# Fitting a helical minibinder to a bacterial monooxygenase

Let's begin with a tryptophan. It sits on a helix of our target, an antibiotic biosynthesis monooxygenase from Gammaproteobacteria, and the first helix of our 81-residue minibinder lies against it. Every structure and binding effect here is computed, and none is an experimental measurement.

The target sequence: MIAVLFEAEVTPASQERYLALAAELKPLLNNIDGFIAIERFQSLTTPGKILSLSWWRDEEAVQAWKRNLCHQAAQKEGRESIFACYHIRVAQVLREYRA

The starting binder: SSMEANLDFFFMEFQFLMEGAARGQVKAEDLEKAIRILRRFERLLEEDAGKVSKSEYRRGRSRVRSAIREARRALERKRAQ

Folding the sequences together gives this model.
Amino acid sequence: MIAVLFEAEVTPASQERYLALAAELKPLLNNIDGFIAIERFQSLTTPGKILSLSWWRDEEAVQAWKRNLCHQAAQKEGRESIFACYHIRVAQVLREYRA
Amino acid sequence: SSMEANLDFFFMEFQFLMEGAARGQVKAEDLEKAIRILRRFERLLEEDAGKVSKSEYRRGRSRVRSAIREARRALERKRAQ
Repeated sequence: MIAVLFEAEVTPASQERYLALAAELKPLLNNIDGFIAIERFQSLTTPGKILSLSWWRDEEAVQAWKRNLCHQAAQKEGRESIFACYHIRVAQVLREYRA
Repeated sequence: SSMEANLDFFFMEFQFLMEGAARGQVKAEDLEKAIRILRRFERLLEEDAGKVSKSEYRRGRSRVRSAIREARRALERKRAQ
């Protein structure tokens, strides 16, 4: 199971309206094979900091999207890093425990 | 930049949608909904244009307009099936 973590800081002034429109995309993802869930979290200590957390069955479900973003960033900036695109982390779940 | 950060959140999810569309997993009606959402984003950016630099607004508008073109191409492909 793959987690995609995207962190960004947004100003509060427009945040509610923009995030409301982004939330309307959520139902459109439900039929995508390999998509499990998405949720957004607000930092308790850094005003305006939002985490977007999405859950995917496997890396193949996100691979073309991940490669496309990294490729575009590397081309624009001339950097050779392929892992640090847009402050996004892709993580493999090693173990899961439930209470 | 606040406008760019708001768009980055949206376009992360939008790119998930477009990857699914490339695999034939998004219905034509959902692509139509995505286009309507994108046009509402465009109007929201226009309302906020005075709150950011002209270059930031222009870049944000260009990103949204490019996304509309991408979604319309995907819709055309879906309808051609």

That tryptophan is Trp65. Each variant builds on the running best, initially the starting binder. Mutated residues always belong to the binder, and the partners they touch belong to the target.

## E13N + F41L

Glu13, on the first helix, touches Ile38 and forms a salt bridge with target Arg40. Phe41, on the second, rests against Tyr18 and Leu21. Predicted binding is essentially unchanged. Asn13 loses the bridge while Leu41 keeps both partners, suggesting that neither bridge nor ring is essential.

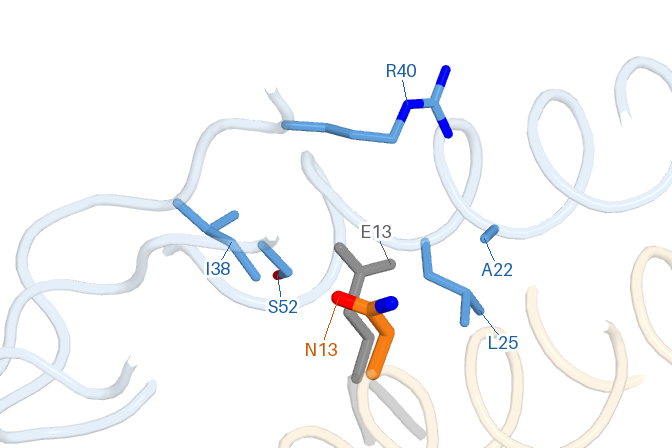
E13N near target Ile38 and Arg40, with the old side chain gray, the new one orange and target residues blue. Dashes in these pictures mark polar contacts in a single prediction; the text goes by what most predictions agree on, which may be fewer bonds.

## F9Y + Q25N

Phe9 lies against the target's sheet, including Phe6, Ile50 and Ser52. Loop residue Gln25 hydrogen-bonds to the Asp33 backbone. The pair is predicted to weaken binding. Tyr9 retains only Phe6, and the shorter Asn25 loses its bond; either loss could be responsible.

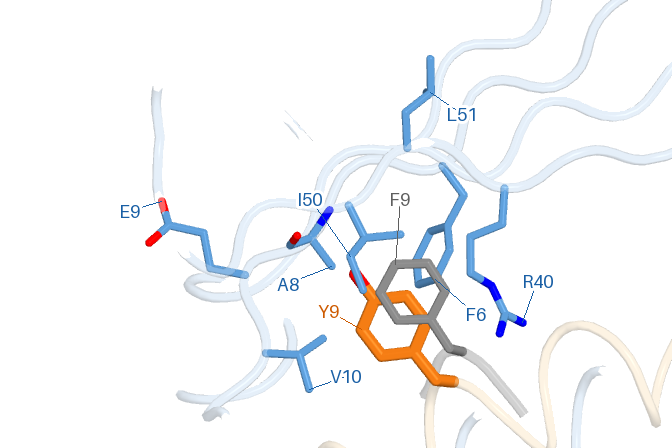
F9Y beside target Phe6, Val10 and Ile50.

## E19D + I37L

Glu19, late in the first helix, touches Ala64; Ile37, on the second, meets Leu21, Glu24 and Leu25. These mutations are predicted to strengthen binding, and both carry forward. Leu37 keeps the same partners, while Asp19 hydrogen-bonds to Asn68 and the Trp65 backbone. The shorter acid may fit better, though we cannot separate the contributions.

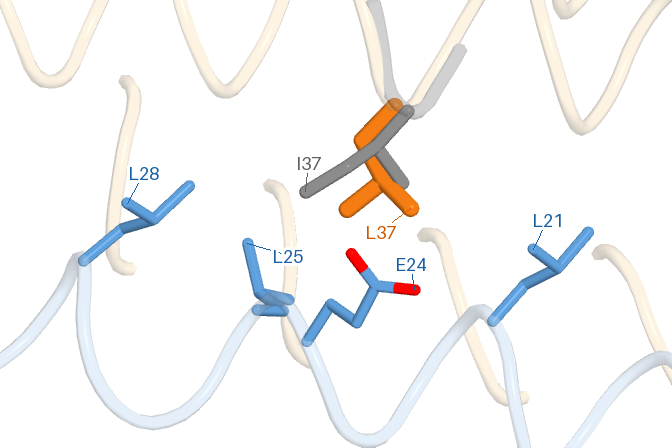
I37L among target Leu21, Glu24 and Leu25.

## F9V + D19F

Phe9 covers the sheet, and Asp19 bonds to Trp65 and Asn68. Replacing them leaves predicted binding about level, so the running best stands. Val9 reaches only Ile50, but Phe19 spreads over Ile32, Ala64, Trp65 and Asn68. Packing gained in one place may offset packing lost in another.

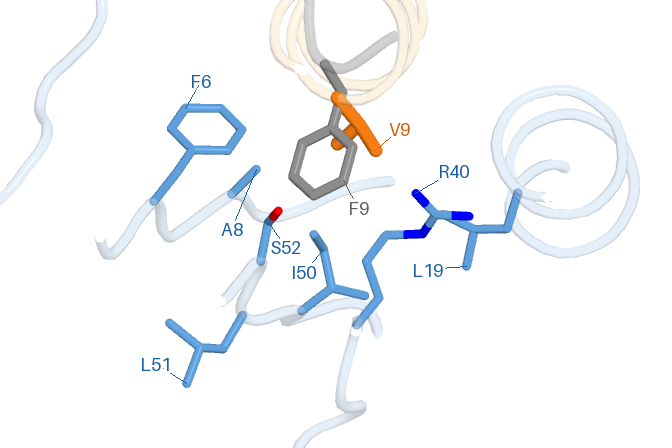
F9V facing target Phe6, Ile50 and Ser52.

## F16I + L45V

Phe16, on the first helix, leans on Trp56 and Trp65; Leu45, on the second, touches Tyr18. This variant is predicted to strengthen binding and becomes the running best. Ile16 nestles among Leu29, Ile32, Phe35 and Trp56, while Val45 only grazes Tyr18. A branched side chain plausibly suits that hydrophobic pocket, although the mutations come together.

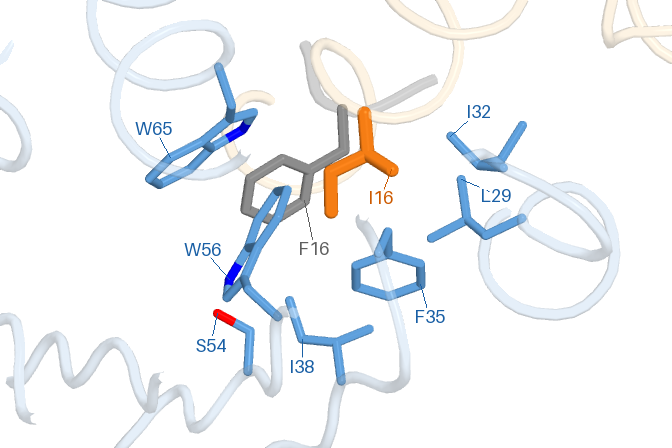
F16I among target Leu29, Ile32, Phe35 and Trp56.

## Q15F + I16F

Gln15 touches Trp65, Asn68 and Leu69, next to Ile16 in its pocket. Making both aromatic is predicted to weaken binding greatly. Phe15 shifts to Leu69 and Gln72, and Phe16 returns to the tryptophans. Losing Leu29, Ile32 and Phe35 is a likely cost.

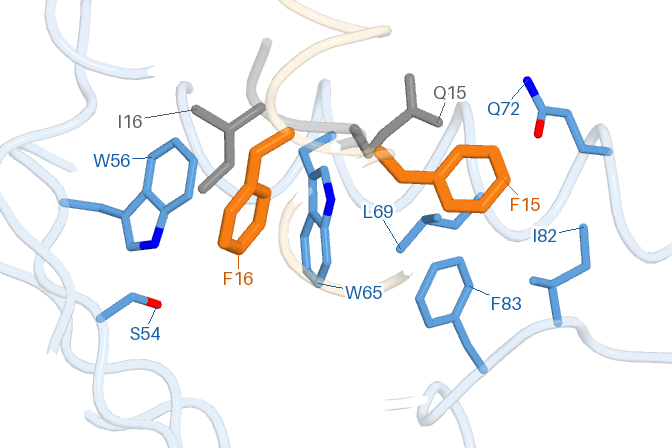
Q15F + I16F near target Trp56, Trp65 and Leu69.

## E13D + L17E

Glu13 pairs with target Arg40, and Leu17 rests on Leu28 and Leu29. Here the mutations are predicted to weaken binding sharply. No reliable bound arrangement emerges, so we cannot read new contacts. Placing a charge against leucines is one plausible problem.

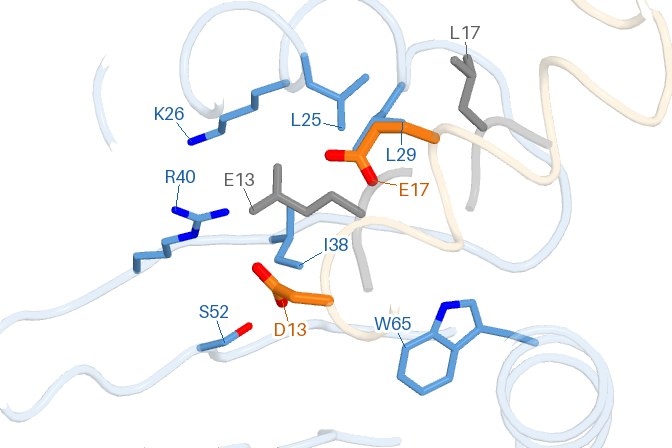
E13D + L17E laid onto the earlier design's pose, near target Leu25, Leu29 and Arg40.

## D8T + E70Q

Asp8 touches Phe6 and Ile82 and bonds to the Phe83 backbone; Glu70, on the third helix, skims Gln72. Predicted binding holds steady. Thr8 trades the bond for packing against Phe6 and Ala84, perhaps an even exchange, while Gln70 stays peripheral.

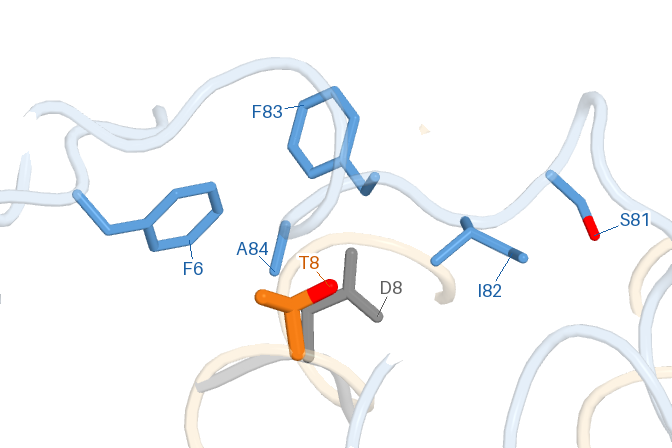
D8T beside target Phe6, Phe83 and Ala84.

## E13W + S62E

Glu13 contacts Leu25, Ile38 and target Arg40, whereas third-helix Ser62 hardly reaches Lys76. We see no appreciable change in predicted binding. Trp13 lies along Ile38, Glu39 and Arg40 and hydrogen-bonds to Ser52, possibly compensating for the salt bridge. Glu62 finds no lasting partner.

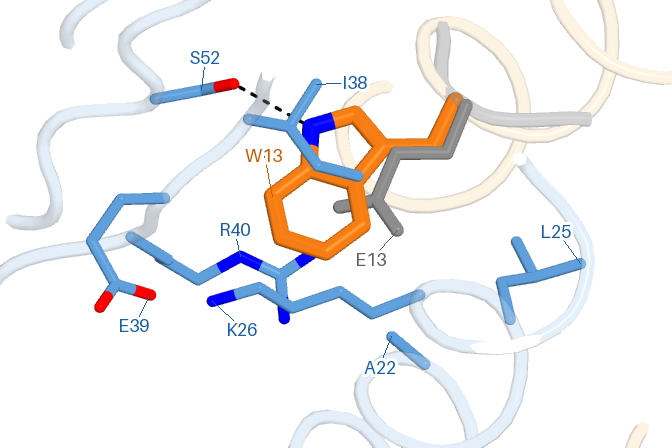
E13W near target Ile38, Glu39, Arg40 and Ser52.

## A5G + F11W

On the first helix, Ala5 brushes Ala8, Glu9 and Val10, and Phe11 brushes Leu69. The combination is predicted to weaken binding. Trp11 settles onto Leu69, but binder Ser2 and Asp8 lose hydrogen bonds to the target backbone. Flexible glycine may loosen this end of the helix.

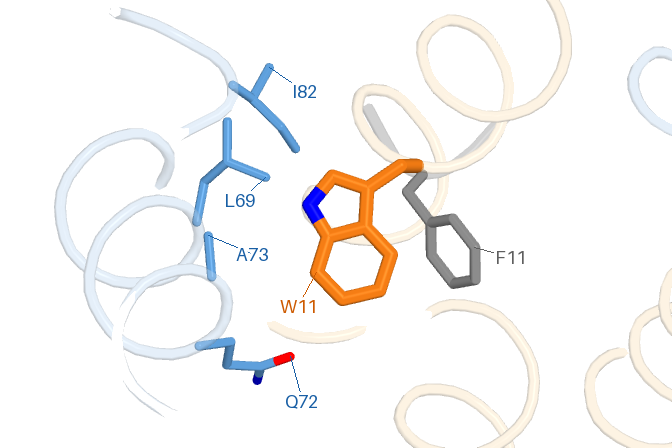
F11W beside target Leu69 and Gln72.

## L17Y + G20M

Leu17 sits against Leu28 and Leu29, while Gly20 scarcely meets Ile32. Enlarging both is predicted to weaken binding substantially. Met20 gains packing on Ile32, but Tyr17 loses Leu29, and contacts farther along the helix disappear. The added bulk may disturb how the helix sits.

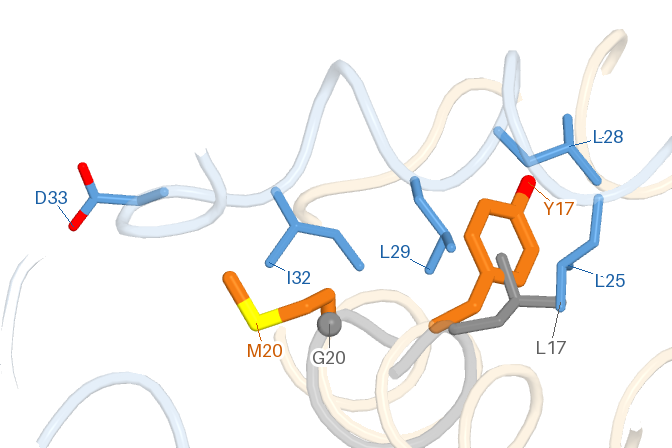
L17Y + G20M near target Leu28, Leu29 and Ile32.

## D8N + F9Y

Asp8 bonds to the Phe83 backbone, and Phe9 covers Phe6, Ala8, Ile50 and Ser52. These mutations are predicted to weaken binding. Asn8 touches Phe6 and Tyr86 but loses its bond, while Tyr9 bonds to the Ala8 and Ile50 backbones. Those new bonds may not repay the cost of burying a hydroxyl.

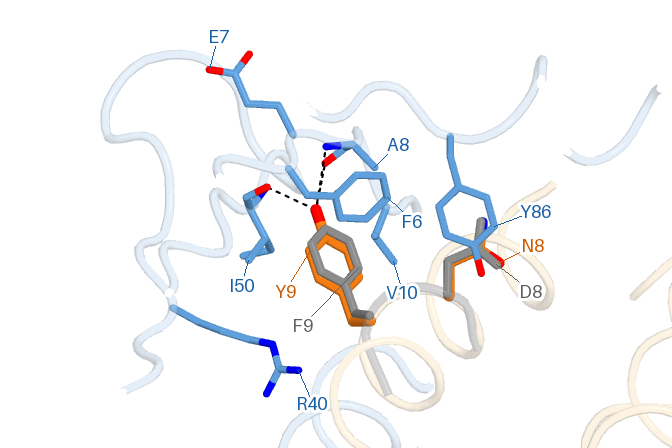
D8N + F9Y among target Phe6, Ala8, Ile50 and Tyr86.

## I16M + D19R

Ile16 occupies its hydrophobic pocket, and Asp19 bonds to Asn68. This variant is predicted to weaken binding markedly. Met16 exchanges Ile32 for Trp65; Arg19 lies on Ala64 and Trp65 without the Asn68 bond. Longer, more flexible side chains may fit less snugly here.

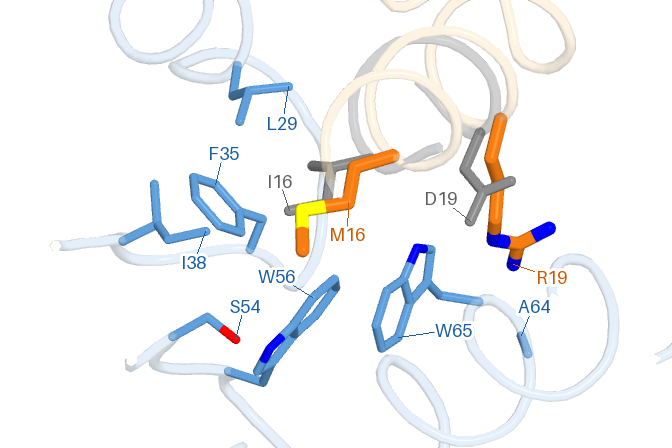
I16M + D19R near target Trp56, Ala64 and Trp65.

## Q15R + R40E

Gln15 meets Trp65, Asn68 and Leu69. The binder's own Arg40, on the second helix, touches Leu21 and pairs with Glu24. Binding is predicted to stay much the same. Arg15 adds a hydrogen bond to Gln72, which may balance the repulsion between Glu40 and target Glu24.

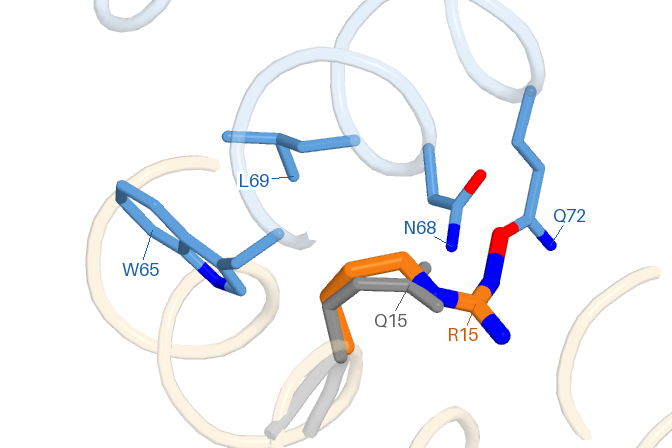
Q15R among target Trp65, Asn68, Leu69 and Gln72.

## N6G + L37I

Asn6 touches Val10 and Tyr18 and bonds to Ser14; Leu37 contacts Leu21, Glu24 and Leu25. The predicted effect on binding is neutral. Ile37 keeps those partners, while Gly6 makes only glancing contact. Broader packing by binder Phe9 may compensate.

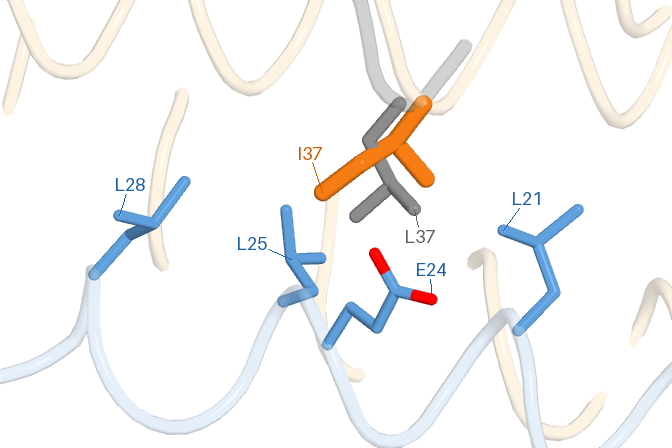
L37I beside target Leu21, Glu24 and Leu25.

## L7W + A34V

Leu7 and Ala34 sit at the margins, just reaching Tyr18 and Leu28, respectively. Predicted binding is again about level. Trp7 packs against Tyr18 and hydrogen-bonds to it, while Val34 remains marginal. Binder Ser2 loses its bond to Thr11, perhaps cancelling the gain.

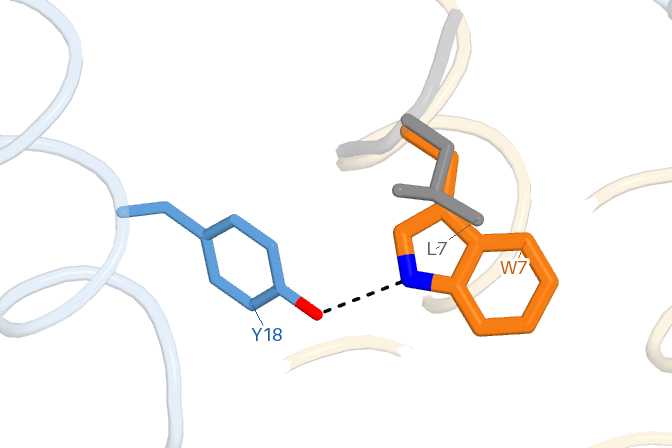
L7W beside target Tyr18.

## E13F + L37F

Glu13 bridges to target Arg40, and both it and Leu37 touch Leu25. Two phenylalanines are predicted to weaken binding severely. Phe13 meets Ile38 and Arg40, Phe37 meets Leu21 and Glu24, and neither retains Leu25. Since position 13 accommodates tryptophan in another variant, crowding at 37 is the likelier explanation.

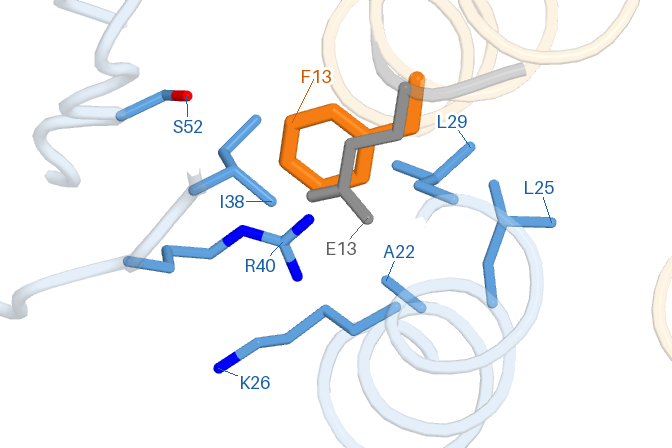
E13F near target Leu25, Ile38 and Arg40.

## S2R + R40Y

Ser2, at the first helix's tip, bonds to the Thr11 backbone, and binder Arg40 pairs with Glu24. The changes are predicted to weaken binding. Arg2 merely rests on Thr11, and Tyr40 keeps only Leu21. The lost polar interactions may add up, although other variants tolerate losing either.

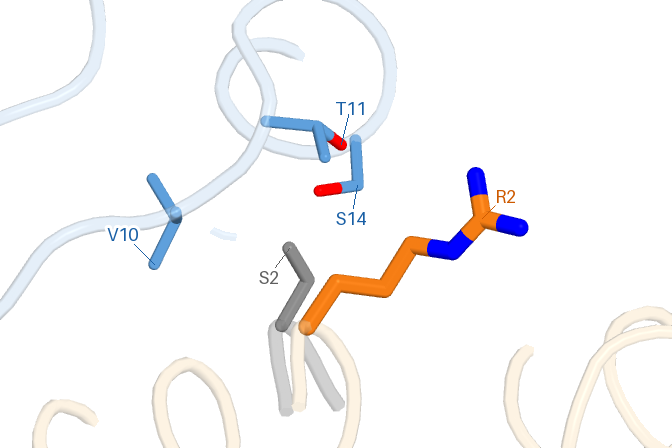
S2R near target Val10, Thr11 and Ser14.

## I16Y + D30I

Ile16 contacts Leu29, Ile32, Phe35 and Trp56, while second-helix Asp30 touches Leu28. This pair is predicted to weaken binding greatly. Ile30 keeps Leu28. Tyr16 bonds to Ser54 but gives up Ile32 and Phe35, again suggesting that a ring suits this pocket poorly.

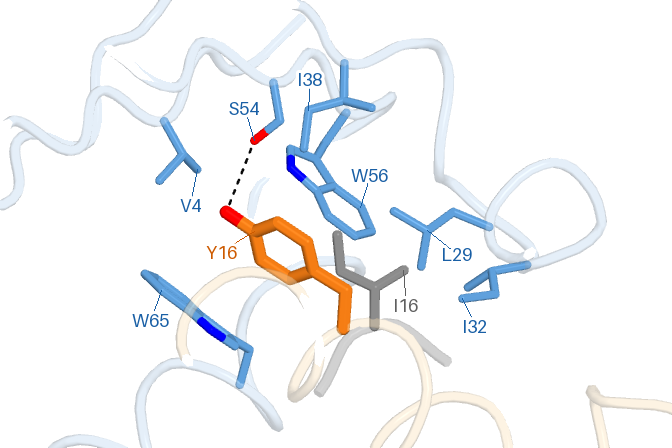
I16Y among target Leu29, Ser54, Trp56 and Trp65.

## E19D + I37L + F16I + L45V

The overall best carries these four mutations, which together are predicted to strengthen binding greatly over the start.

Its sequence: SSMEANLDFFFMEFQILMDGAARGQVKAEDLEKAIRLLRRFERLVEEDAGKVSKSEYRRGRSRVRSAIREARRALERKRAQ

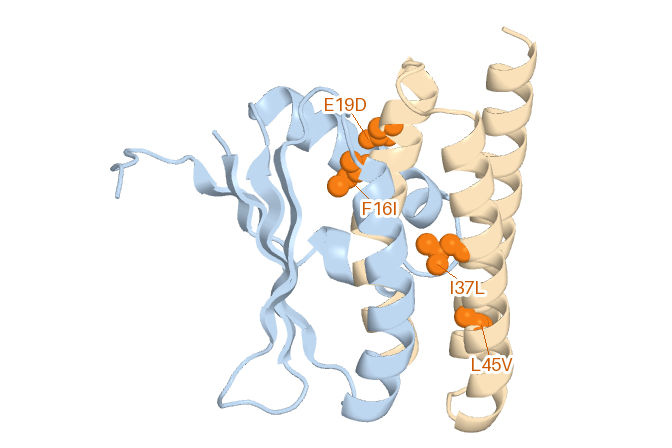
The final complex, with the target pale blue, the binder pale orange and the mutated side chains as orange spheres.

So what does this target want? The predictions favor a hydrophobic face on the binder's first helix: Phe9 against the sheet, Phe10 on Ala22 and Leu25, Met12 beside Trp65, and Leu17 on Leu28 and Leu29. The clearest preference is for branched Ile16. Variants replacing it with phenylalanine, methionine or tyrosine all fare far worse, though each carries another mutation.

On the second helix, they favor leucine or isoleucine at 37, with Phe41 and Leu44 covering target Tyr18 and Leu21. Around this core, short polar residues such as Ser2, Asp8 and Asp19 supply hydrogen bonds, although no single bond appears indispensable, nor do the salt bridges from binder positions 13 and 40.

With the same caution about paired mutations, the predictions argue against tyrosine at 9, charge or a bulky ring at 17, and phenylalanine at 37. Here, fitting the hydrophobic surface seems to matter more than adding another hydrogen bond.